User: The target is a CHY-type domain-containing protein from Acidiferrobacter.

Target sequence: MGHKVDFLCRACHYEERDLGVGCGRRPQPCLRLFRCDNCHSIGSTWVGAGGVPRCSLCYHDAITLLADDVMGVACPKCAAAGIFAHHREDVWE

Starting antibody Fv, numbered sequentially along each chain: VH: EVQLQQSGPELVQPGASVKISCKTSGYDFTKHNVHWVKQSHGKSLEWIGGIFLIFDKISYKQSFKDKATLTVDKSSSTAYMELNSLTSEDSAVYYCATAGLLYWGQGTLVTVSA VL: DILLTQSPAILSVSPGERVSFSCRASQSVRINLHWFQQRINGSPRLLIEYATILQSGIPSRFSGSGSGTDFTLTINSVESEDIADYYCQQDYGFPETFGSGTKLEIK

In silico complex, binder last:
Amino acid sequence: MGHKVDFLCRACHYEERDLGVGCGRRPQPCLRLFRCDNCHSIGSTWVGAGGVPRCSLCYHDAITLLADDVMGVACPKCAAAGIFAHHREDVWE
Amino acid sequence: EVQLQQSGPELVQPGASVKISCKTSGYDFTKHNVHWVKQSHGKSLEWIGGIFLIFDKISYKQSFKDKATLTVDKSSSTAYMELNSLTSEDSAVYYCATAGLLYWGQGTLVTVSA
Amino acid sequence: DILLTQSPAILSVSPGERVSFSCRASQSVRINLHWFQQRINGSPRLLIEYATILQSGIPSRFSGSGSGTDFTLTINSVESEDIADYYCQQDYGFPETFGSGTKLEIK
Repeated sequence: MGHKVDFLCRACHYEERDLGVGCGRRPQPCLRLFRCDNCHSIGSTWVGAGGVPRCSLCYHDAITLLADDVMGVACPKCAAAGIFAHHREDVWE
Repeated sequence: EVQLQQSGPELVQPGASVKISCKTSGYDFTKHNVHWVKQSHGKSLEWIGGIFLIFDKISYKQSFKDKATLTVDKSSSTAYMELNSLTSEDSAVYYCATAGLLYWGQGTLVTVSA
Repeated sequence: DILLTQSPAILSVSPGERVSFSCRASQSVRINLHWFQQRINGSPRLLIEYATILQSGIPSRFSGSGSGTDFTLTINSVESEDIADYYCQQDYGFPETFGSGTKLEIK
């Protein structure tokens, strides 16, 4: 079972809403949160489906995977503190 | 230290225009948004609009779209708001704020006639 | 526009008392609800962002709770310097909006 997450930065207004995180009914593939070091975006991407995980926006493989329960990271656009708002009631399979 | 210094108070006639400046220092002006907020005497705060410099975007609350014009001068790290066609309902204190409303200017009092 | 309704309009309490400020949104703003203090002749001051996150430099007697539509700011032991107006603000929906405010008075 997975859930939804928003990434929010109030300082510059960069947002990514309703990112999927977690696994469906099977142990893999799973959606993992990432920071892309090429296009400077936050997203989620499938991991465990074979192949190298890639940024879902620019398809580059220079991404940093984040913990499923991460609460915040520096905003990739402006470096101010950004937060993850986890909506665990919004499940997906 | 972050500072937002606004231009001084304005006493103006109905129908005139006024341009309020907001000079910033202590942070990278090009990275953070600048917001403008109106506060009429004895009343709550009202968001006018914002400049989202990372995205090269300006947004206005619909009721201010024909009243306010927001601009920036990146070379002087200064944001501006011009209010046109002033009426007594425009008399208020106007604030600039940045970094998600964390840092605020001191406010600029605009008084429209009488 | 998302309406933020603050109640009561005025709180009058004695020093050392616990006080709570209510903010209700007309639709869910998830956790995008922020609290501001404004002293007489002062600019607004951010106290709490995202419903619960206390800003650096704000005394620990301030706290926030809630999500969705119902939010609370609490001062667990009011001090005389807390005399101010208090506003909630949301930036979940467009346009951003502020509540009507609650004035805190000390008896």

Advisor: All structures and binding outcomes here are computed, and none is measured.

User: The first round is heavy-chain A99G. Ala99 only grazes target Arg10 and Ala11. What happens?

Advisor: The calculation strongly disfavors it, finding no reliable pose. Contacts don't explain this; glycine may make the CDR-H3 loop too flexible.

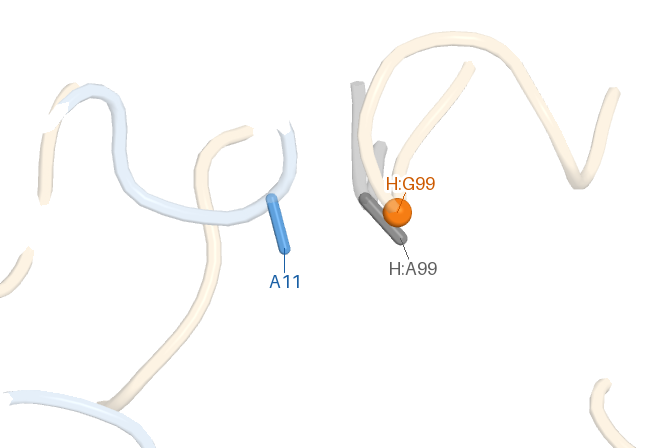
Heavy-chain A99G near target Ala11, with the old side chain gray, the new one orange and target residues blue. Dashes in these pictures mark polar contacts in a single prediction; the text follows the consensus of the predictions, so the two can differ.

User: What about heavy-chain N33S? Asn33, in CDR-H1, hydrogen-bonds to the backbone of target Arg10 and Ala11.

Advisor: This swap is favored and becomes the baseline. Ser33 keeps the backbone pairing with Ala11 and trades the Arg10 bond for another to Ala11. Heavy-chain Ile54 now meets target Cys12, though some light-chain hydrogen bonds disappear. A shorter polar side chain may fit this loop better.

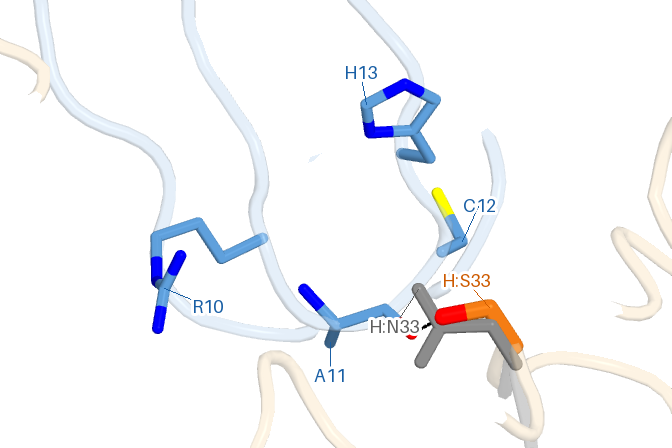
Heavy-chain N33S beside target Arg10, Ala11, Cys12 and His13.

User: Next come heavy-chain F55Y with light-chain R30T and Y92D. Phe55 rests on target His13 and Tyr14, Arg30 pairs with target Asp6 and Asp18, and Tyr92 lies against target Arg17.

Advisor: The combination is disfavored. Asp92 gains a salt bridge to Arg17, but Tyr55 loses His13 and Thr30 makes no lasting contact. Losing Arg30's salt bridges is a plausible cause, though no swap is isolated.

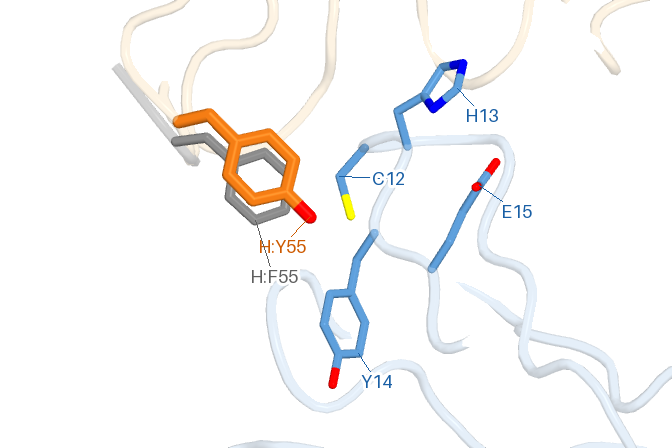
Heavy-chain F55Y near target Cys12, His13, Tyr14 and Glu15.

User: And light-chain Y92F alone? Tyr92, in CDR-L3, leans on target Arg17 and bonds to it through its own backbone.

Advisor: The calculation is indifferent, so Tyr92 stays. Phe92 keeps the packing without the hydrogen bond, suggesting that neither this bond nor the hydroxyl is essential.

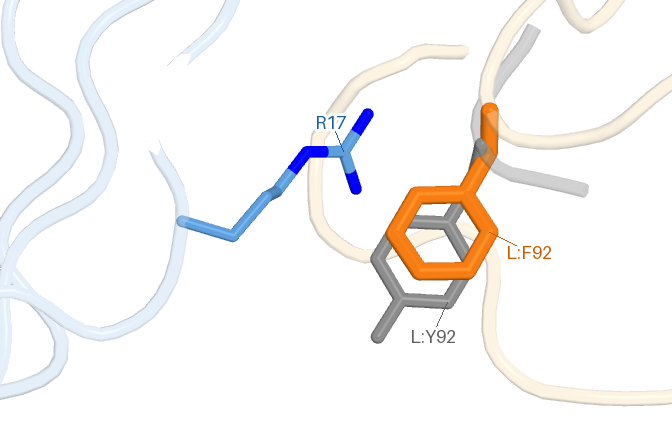
Light-chain Y92F beside target Arg17.

User: Take heavy-chain F55W with light-chain Y50R and Y92K. Phe55 touches target His13 and Tyr14; Tyr50 covers target Leu8, Arg10 and Ile83; Tyr92 meets target Arg17.

Advisor: They are heavily disfavored, with no trustworthy pose. Positive charges beside target arginines could repel, but tryptophan's bulk might also contribute.

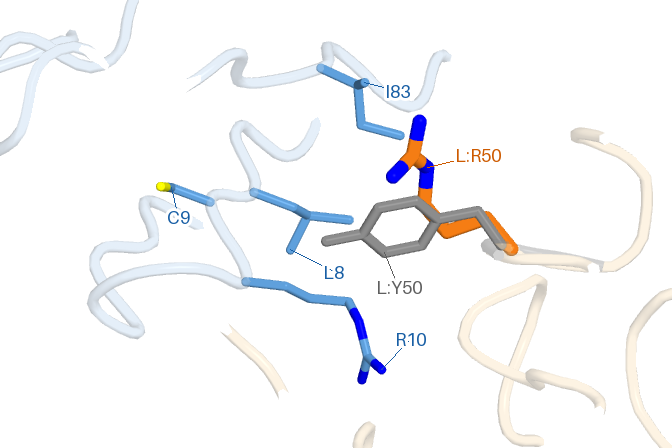
Light-chain Y50R overlaid on the earlier pose, near target Leu8, Cys9, Arg10 and Ile83.

User: How does heavy-chain F55Q fare, replacing the CDR-H2 ring against target His13 and Tyr14?

Advisor: It comes out about level, and Phe55 remains. Gln55 hydrogen-bonds to the backbone of target Cys12 and His13, perhaps offsetting the lost packing. Around target Arg10, light-chain Glu49 loses its salt bridge while other hydrogen bonds form.

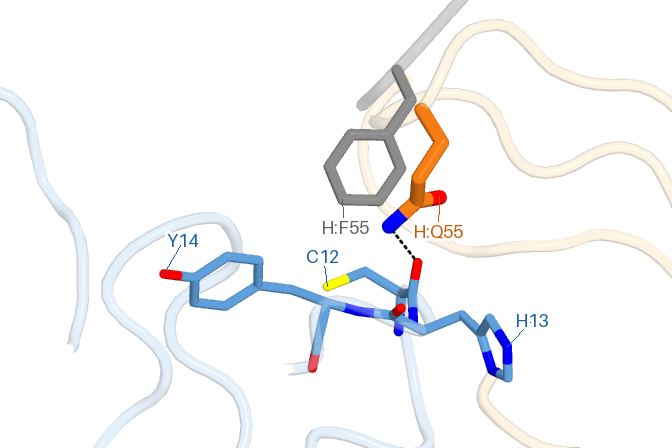
Heavy-chain F55Q beside target Cys12, His13 and Tyr14.

User: Now heavy-chain G100K. The backbone of Gly100, in CDR-H3, hydrogen-bonds to target Arg10.

Advisor: Lysine is sharply disfavored, and no dependable complex emerges. It probably crowds this close backbone approach while bringing like charge toward Arg10.

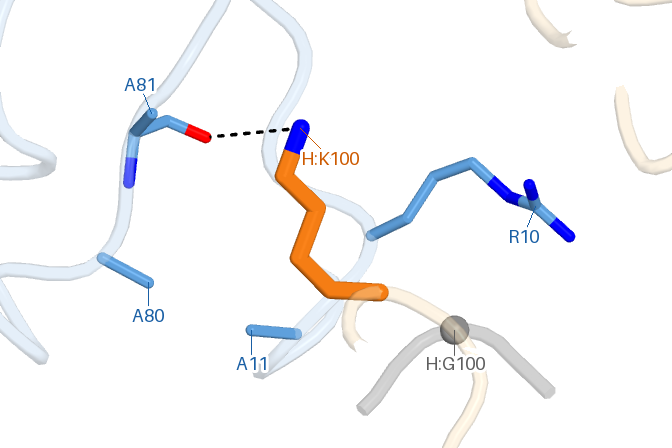
Heavy-chain G100K near target Arg10, Ala11, Ala80 and Ala81.

User: Consider heavy-chain L102A with light-chain V29I and Y50W. Only Tyr50, in CDR-L2, steadily touches the target, at Leu8, Arg10 and Ile83.

Advisor: The calculation favors this set, and all three swaps enter the baseline. Trp50 covers the same residues, Ala102 and Ile29 make no steady contact, and light-chain Gln89 regains a hydrogen bond to Arg10. A broader ring may suit this largely greasy patch, but the credit cannot be divided.

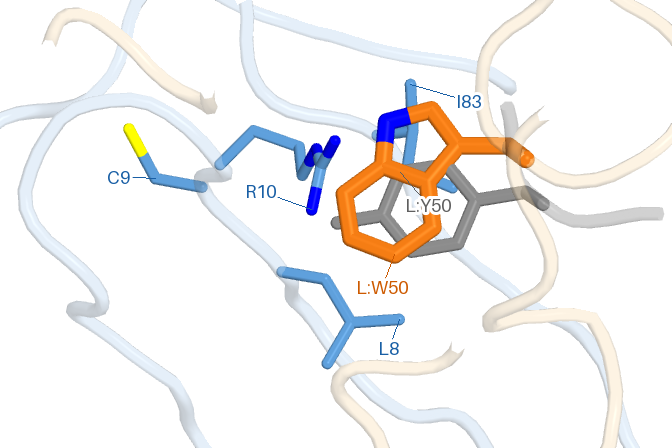
Light-chain Y50W against target Leu8, Cys9, Arg10 and Ile83.

User: What of heavy-chain L53P? Leu53, in CDR-H2, has no lasting target contact.

Advisor: It is disfavored. Pro53 also stays off the target, and heavy-chain Ala99 settles against target Ala11. The contacts offer no explanation, though proline might distort the loop.

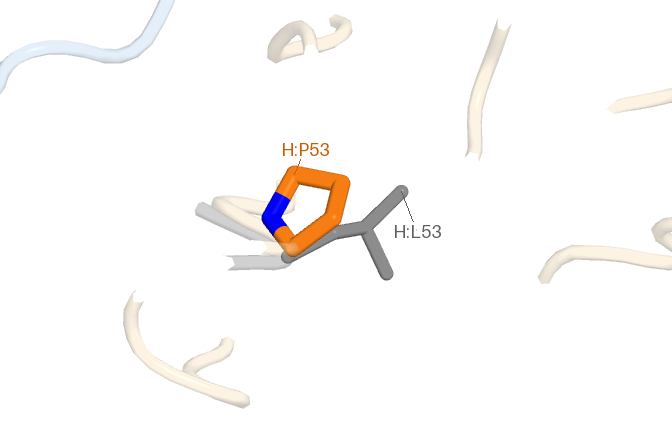
Heavy-chain L53P, with no target residue close enough to draw.

User: This round combines heavy-chain L101K with light-chain I31W and W50Y. Leu101 brushes target Arg10, Ile31 touches target Ala85, and Trp50 covers target Leu8, Arg10 and Ile83.

Advisor: Strongly disfavored, it yields no reliable pose. Earlier baselines accommodated Tyr50, so charge at 101 or bulk at 31 seems the likelier cause.

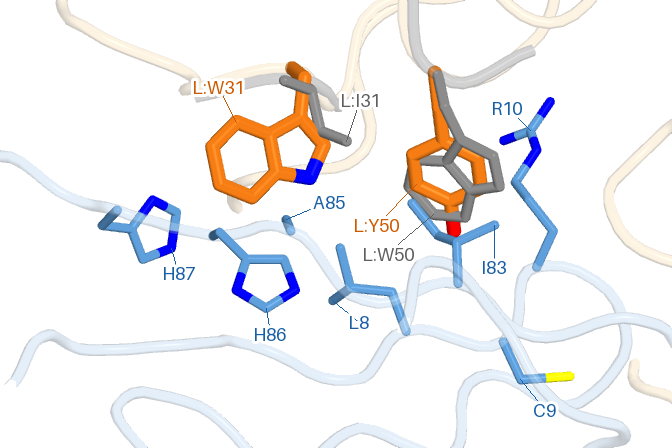
Light-chain W50Y and I31W overlaid on the earlier pose, near target Leu8, Arg10, Ile83 and Ala85.

User: And heavy-chain A99V, where alanine just reaches target Ala11?

Advisor: The calculation has no real preference, so Ala99 stays. Valine makes the same faint contact. Given the glycine result, a small side chain here may mainly support the loop's shape.

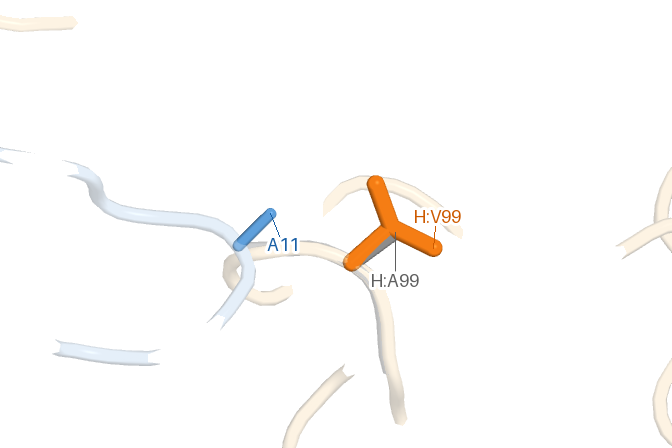
Heavy-chain A99V near target Ala11.

User: What does light-chain H34D do? His34, in CDR-L1, packs against target Arg10 and hydrogen-bonds to it.

Advisor: It is heavily disfavored, leaving no credible pose despite the complementary charge. Light-chain Glu49 and Asp91 already pair with Arg10, so another acid may repel them while sacrificing the ring's packing.

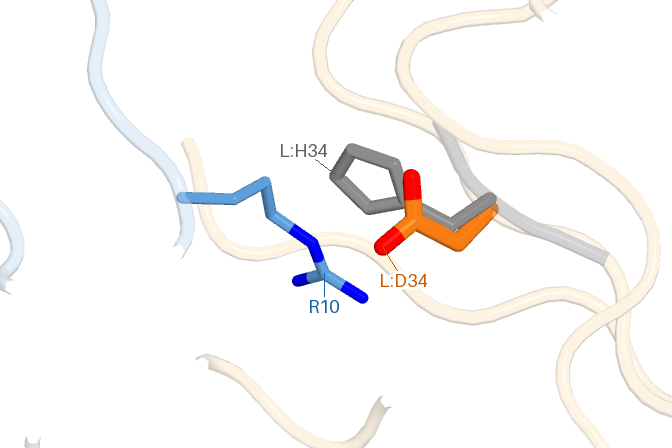
Light-chain H34D overlaid on the earlier pose, beside target Arg10.

User: Now light-chain R30G, D91K and Y92R. Arg30 engages target Asp6, Asp18 and His87, Asp91 pairs with target Arg10, and Tyr92 rests on target Arg17.

Advisor: The calculation strongly disfavors them and cannot place the antibody confidently. Removing salt bridges and facing arginines with positive charges could both contribute.

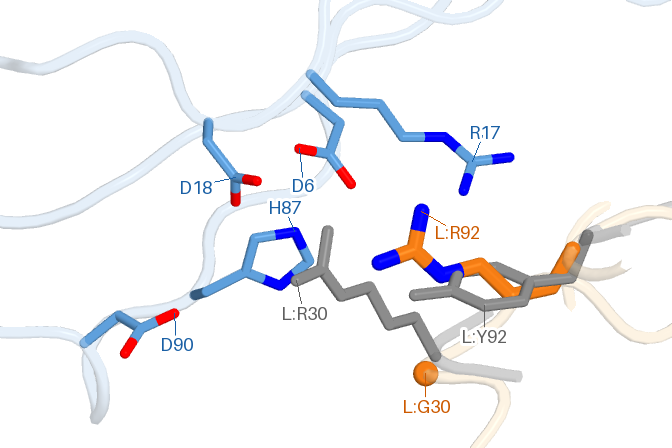
Light-chain R30G and Y92R overlaid on the earlier pose, near target Asp6, Arg17, Asp18, His87 and Asp90.

User: How about heavy-chain H32W, G100Y and L101Q? His32 touches target Ala11 and Cys78, Gly100 bonds to target Arg10, and Leu101 skims it.

Advisor: This group is sharply disfavored, without a dependable pose. Larger rings may not fit here. Crowding at 100 would agree with the lysine result, but remains unproven.

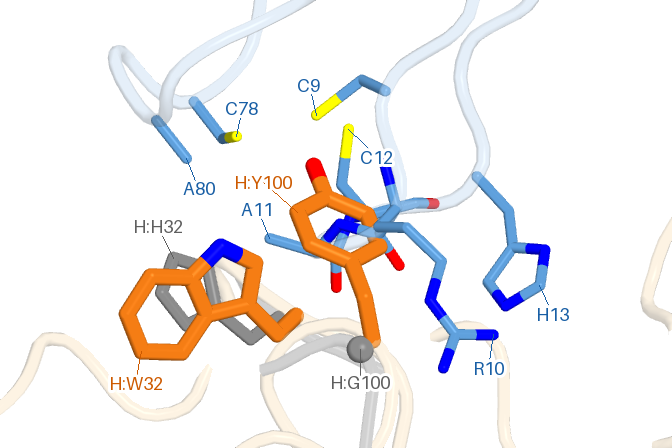
Heavy-chain G100Y and H32W overlaid on the earlier pose, near target Arg10, Ala11, Cys12 and Cys78.

User: Next is heavy-chain I54F. Ile54, in CDR-H2, nestles against target Cys12, Lys77 and Cys78.

Advisor: Phenylalanine is strongly disfavored. It keeps only Lys77, suggesting that a flat ring fits beside the cysteines less well than a compact, branched side chain.

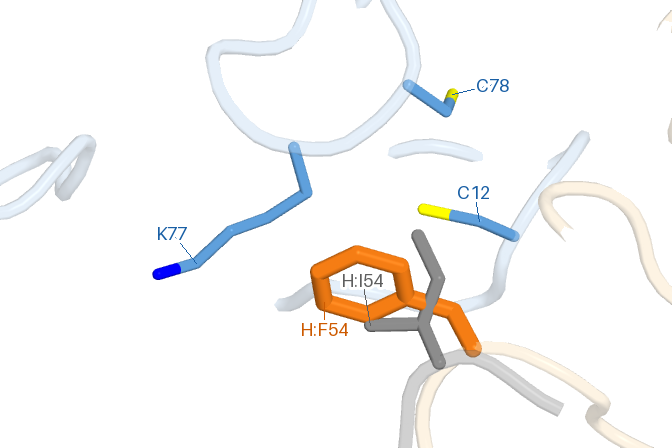
Heavy-chain I54F near target Cys12, Lys77 and Cys78.

User: And light-chain R30H? Arg30, in CDR-L1, forms salt bridges with target Asp6 and Asp18 and also contacts His87.

Advisor: The calculation disfavors it by a wide margin. His30 merely packs against His87. Shorter and mostly neutral, it apparently cannot replace arginine between the acids.

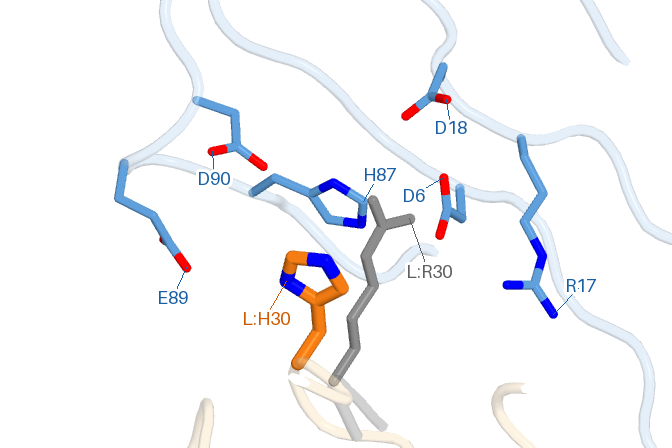
Light-chain R30H near target Asp6, Arg17, Asp18 and His87.

User: What happens with light-chain P95V? Pro95, in CDR-L3, makes no steady target contact.

Advisor: This swap is favored and joins the baseline. Val95 stays off the target too. Light-chain Ile31 gains target Leu8, Arg30 shifts from target His87 to Arg17 despite their like charges, and Tyr92 loses its backbone bond. These mixed changes give no clear explanation; the loops may settle differently without proline.

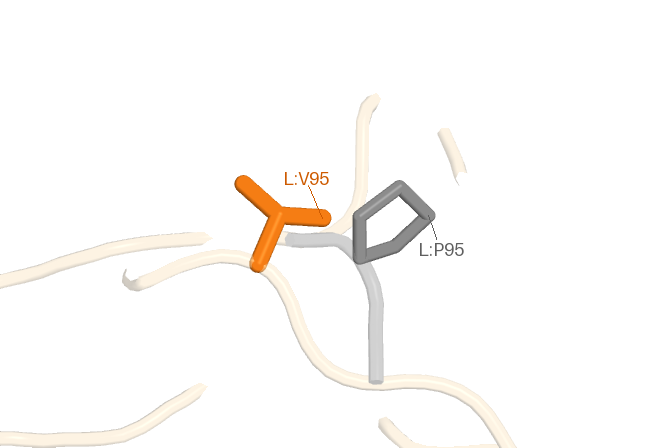
Light-chain P95V, with no target residue close enough to draw.

User: Which design is best overall?

Advisor: The one carrying heavy-chain N33S and L102A with light-chain V29I, Y50W and P95V. The calculation strongly favors it over the start and predicts its interface confidently.

Final sequences: VH: EVQLQQSGPELVQPGASVKISCKTSGYDFTKHSVHWVKQSHGKSLEWIGGIFLIFDKISYKQSFKDKATLTVDKSSSTAYMELNSLTSEDSAVYYCATAGLAYWGQGTLVTVSA VL: DILLTQSPAILSVSPGERVSFSCRASQSIRINLHWFQQRINGSPRLLIEWATILQSGIPSRFSGSGSGTDFTLTINSVESEDIADYYCQQDYGFVETFGSGTKLEIK

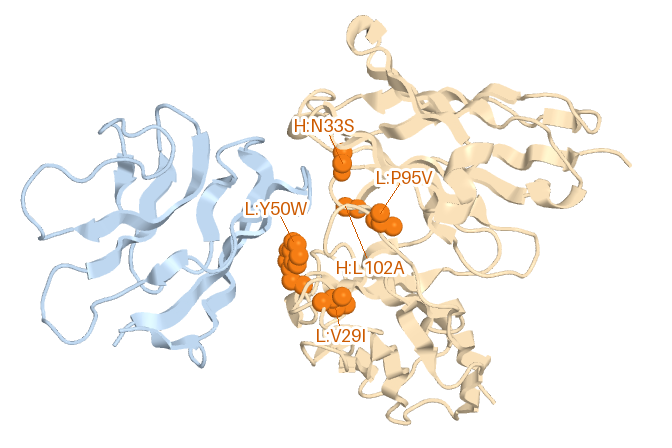
The final complex, with the target pale blue, the binder pale orange and changed side chains as orange spheres.

User: What does this target want from a binder?

Advisor: The predictions favor enclosing target Arg10 with light-chain rings at His34 and Trp50, acids at Glu49 and Asp91, and hydrogen bonds from light-chain Gln89 and the backbone of heavy-chain Gly100. Trp50 also covers target Leu8 and Ile83. Light-chain position 30 needs arginine's reach and charge for target Asp6 and Asp18, while either tyrosine or phenylalanine at 92 suits target Arg17.

On the heavy chain, they favor small, polar Ser33 against target Ala11, branched Ile54 beside target Cys12, and alanine or valine at 99. Position 55 accepts phenylalanine or glutamine near target His13.

They disfavor heavy-chain glycine at 99, lysine at 100, proline at 53 and phenylalanine at 54, along with light-chain aspartate at 34 and histidine at 30. New positive charges near the target's arginines also look risky, though that evidence comes mostly from combined swaps.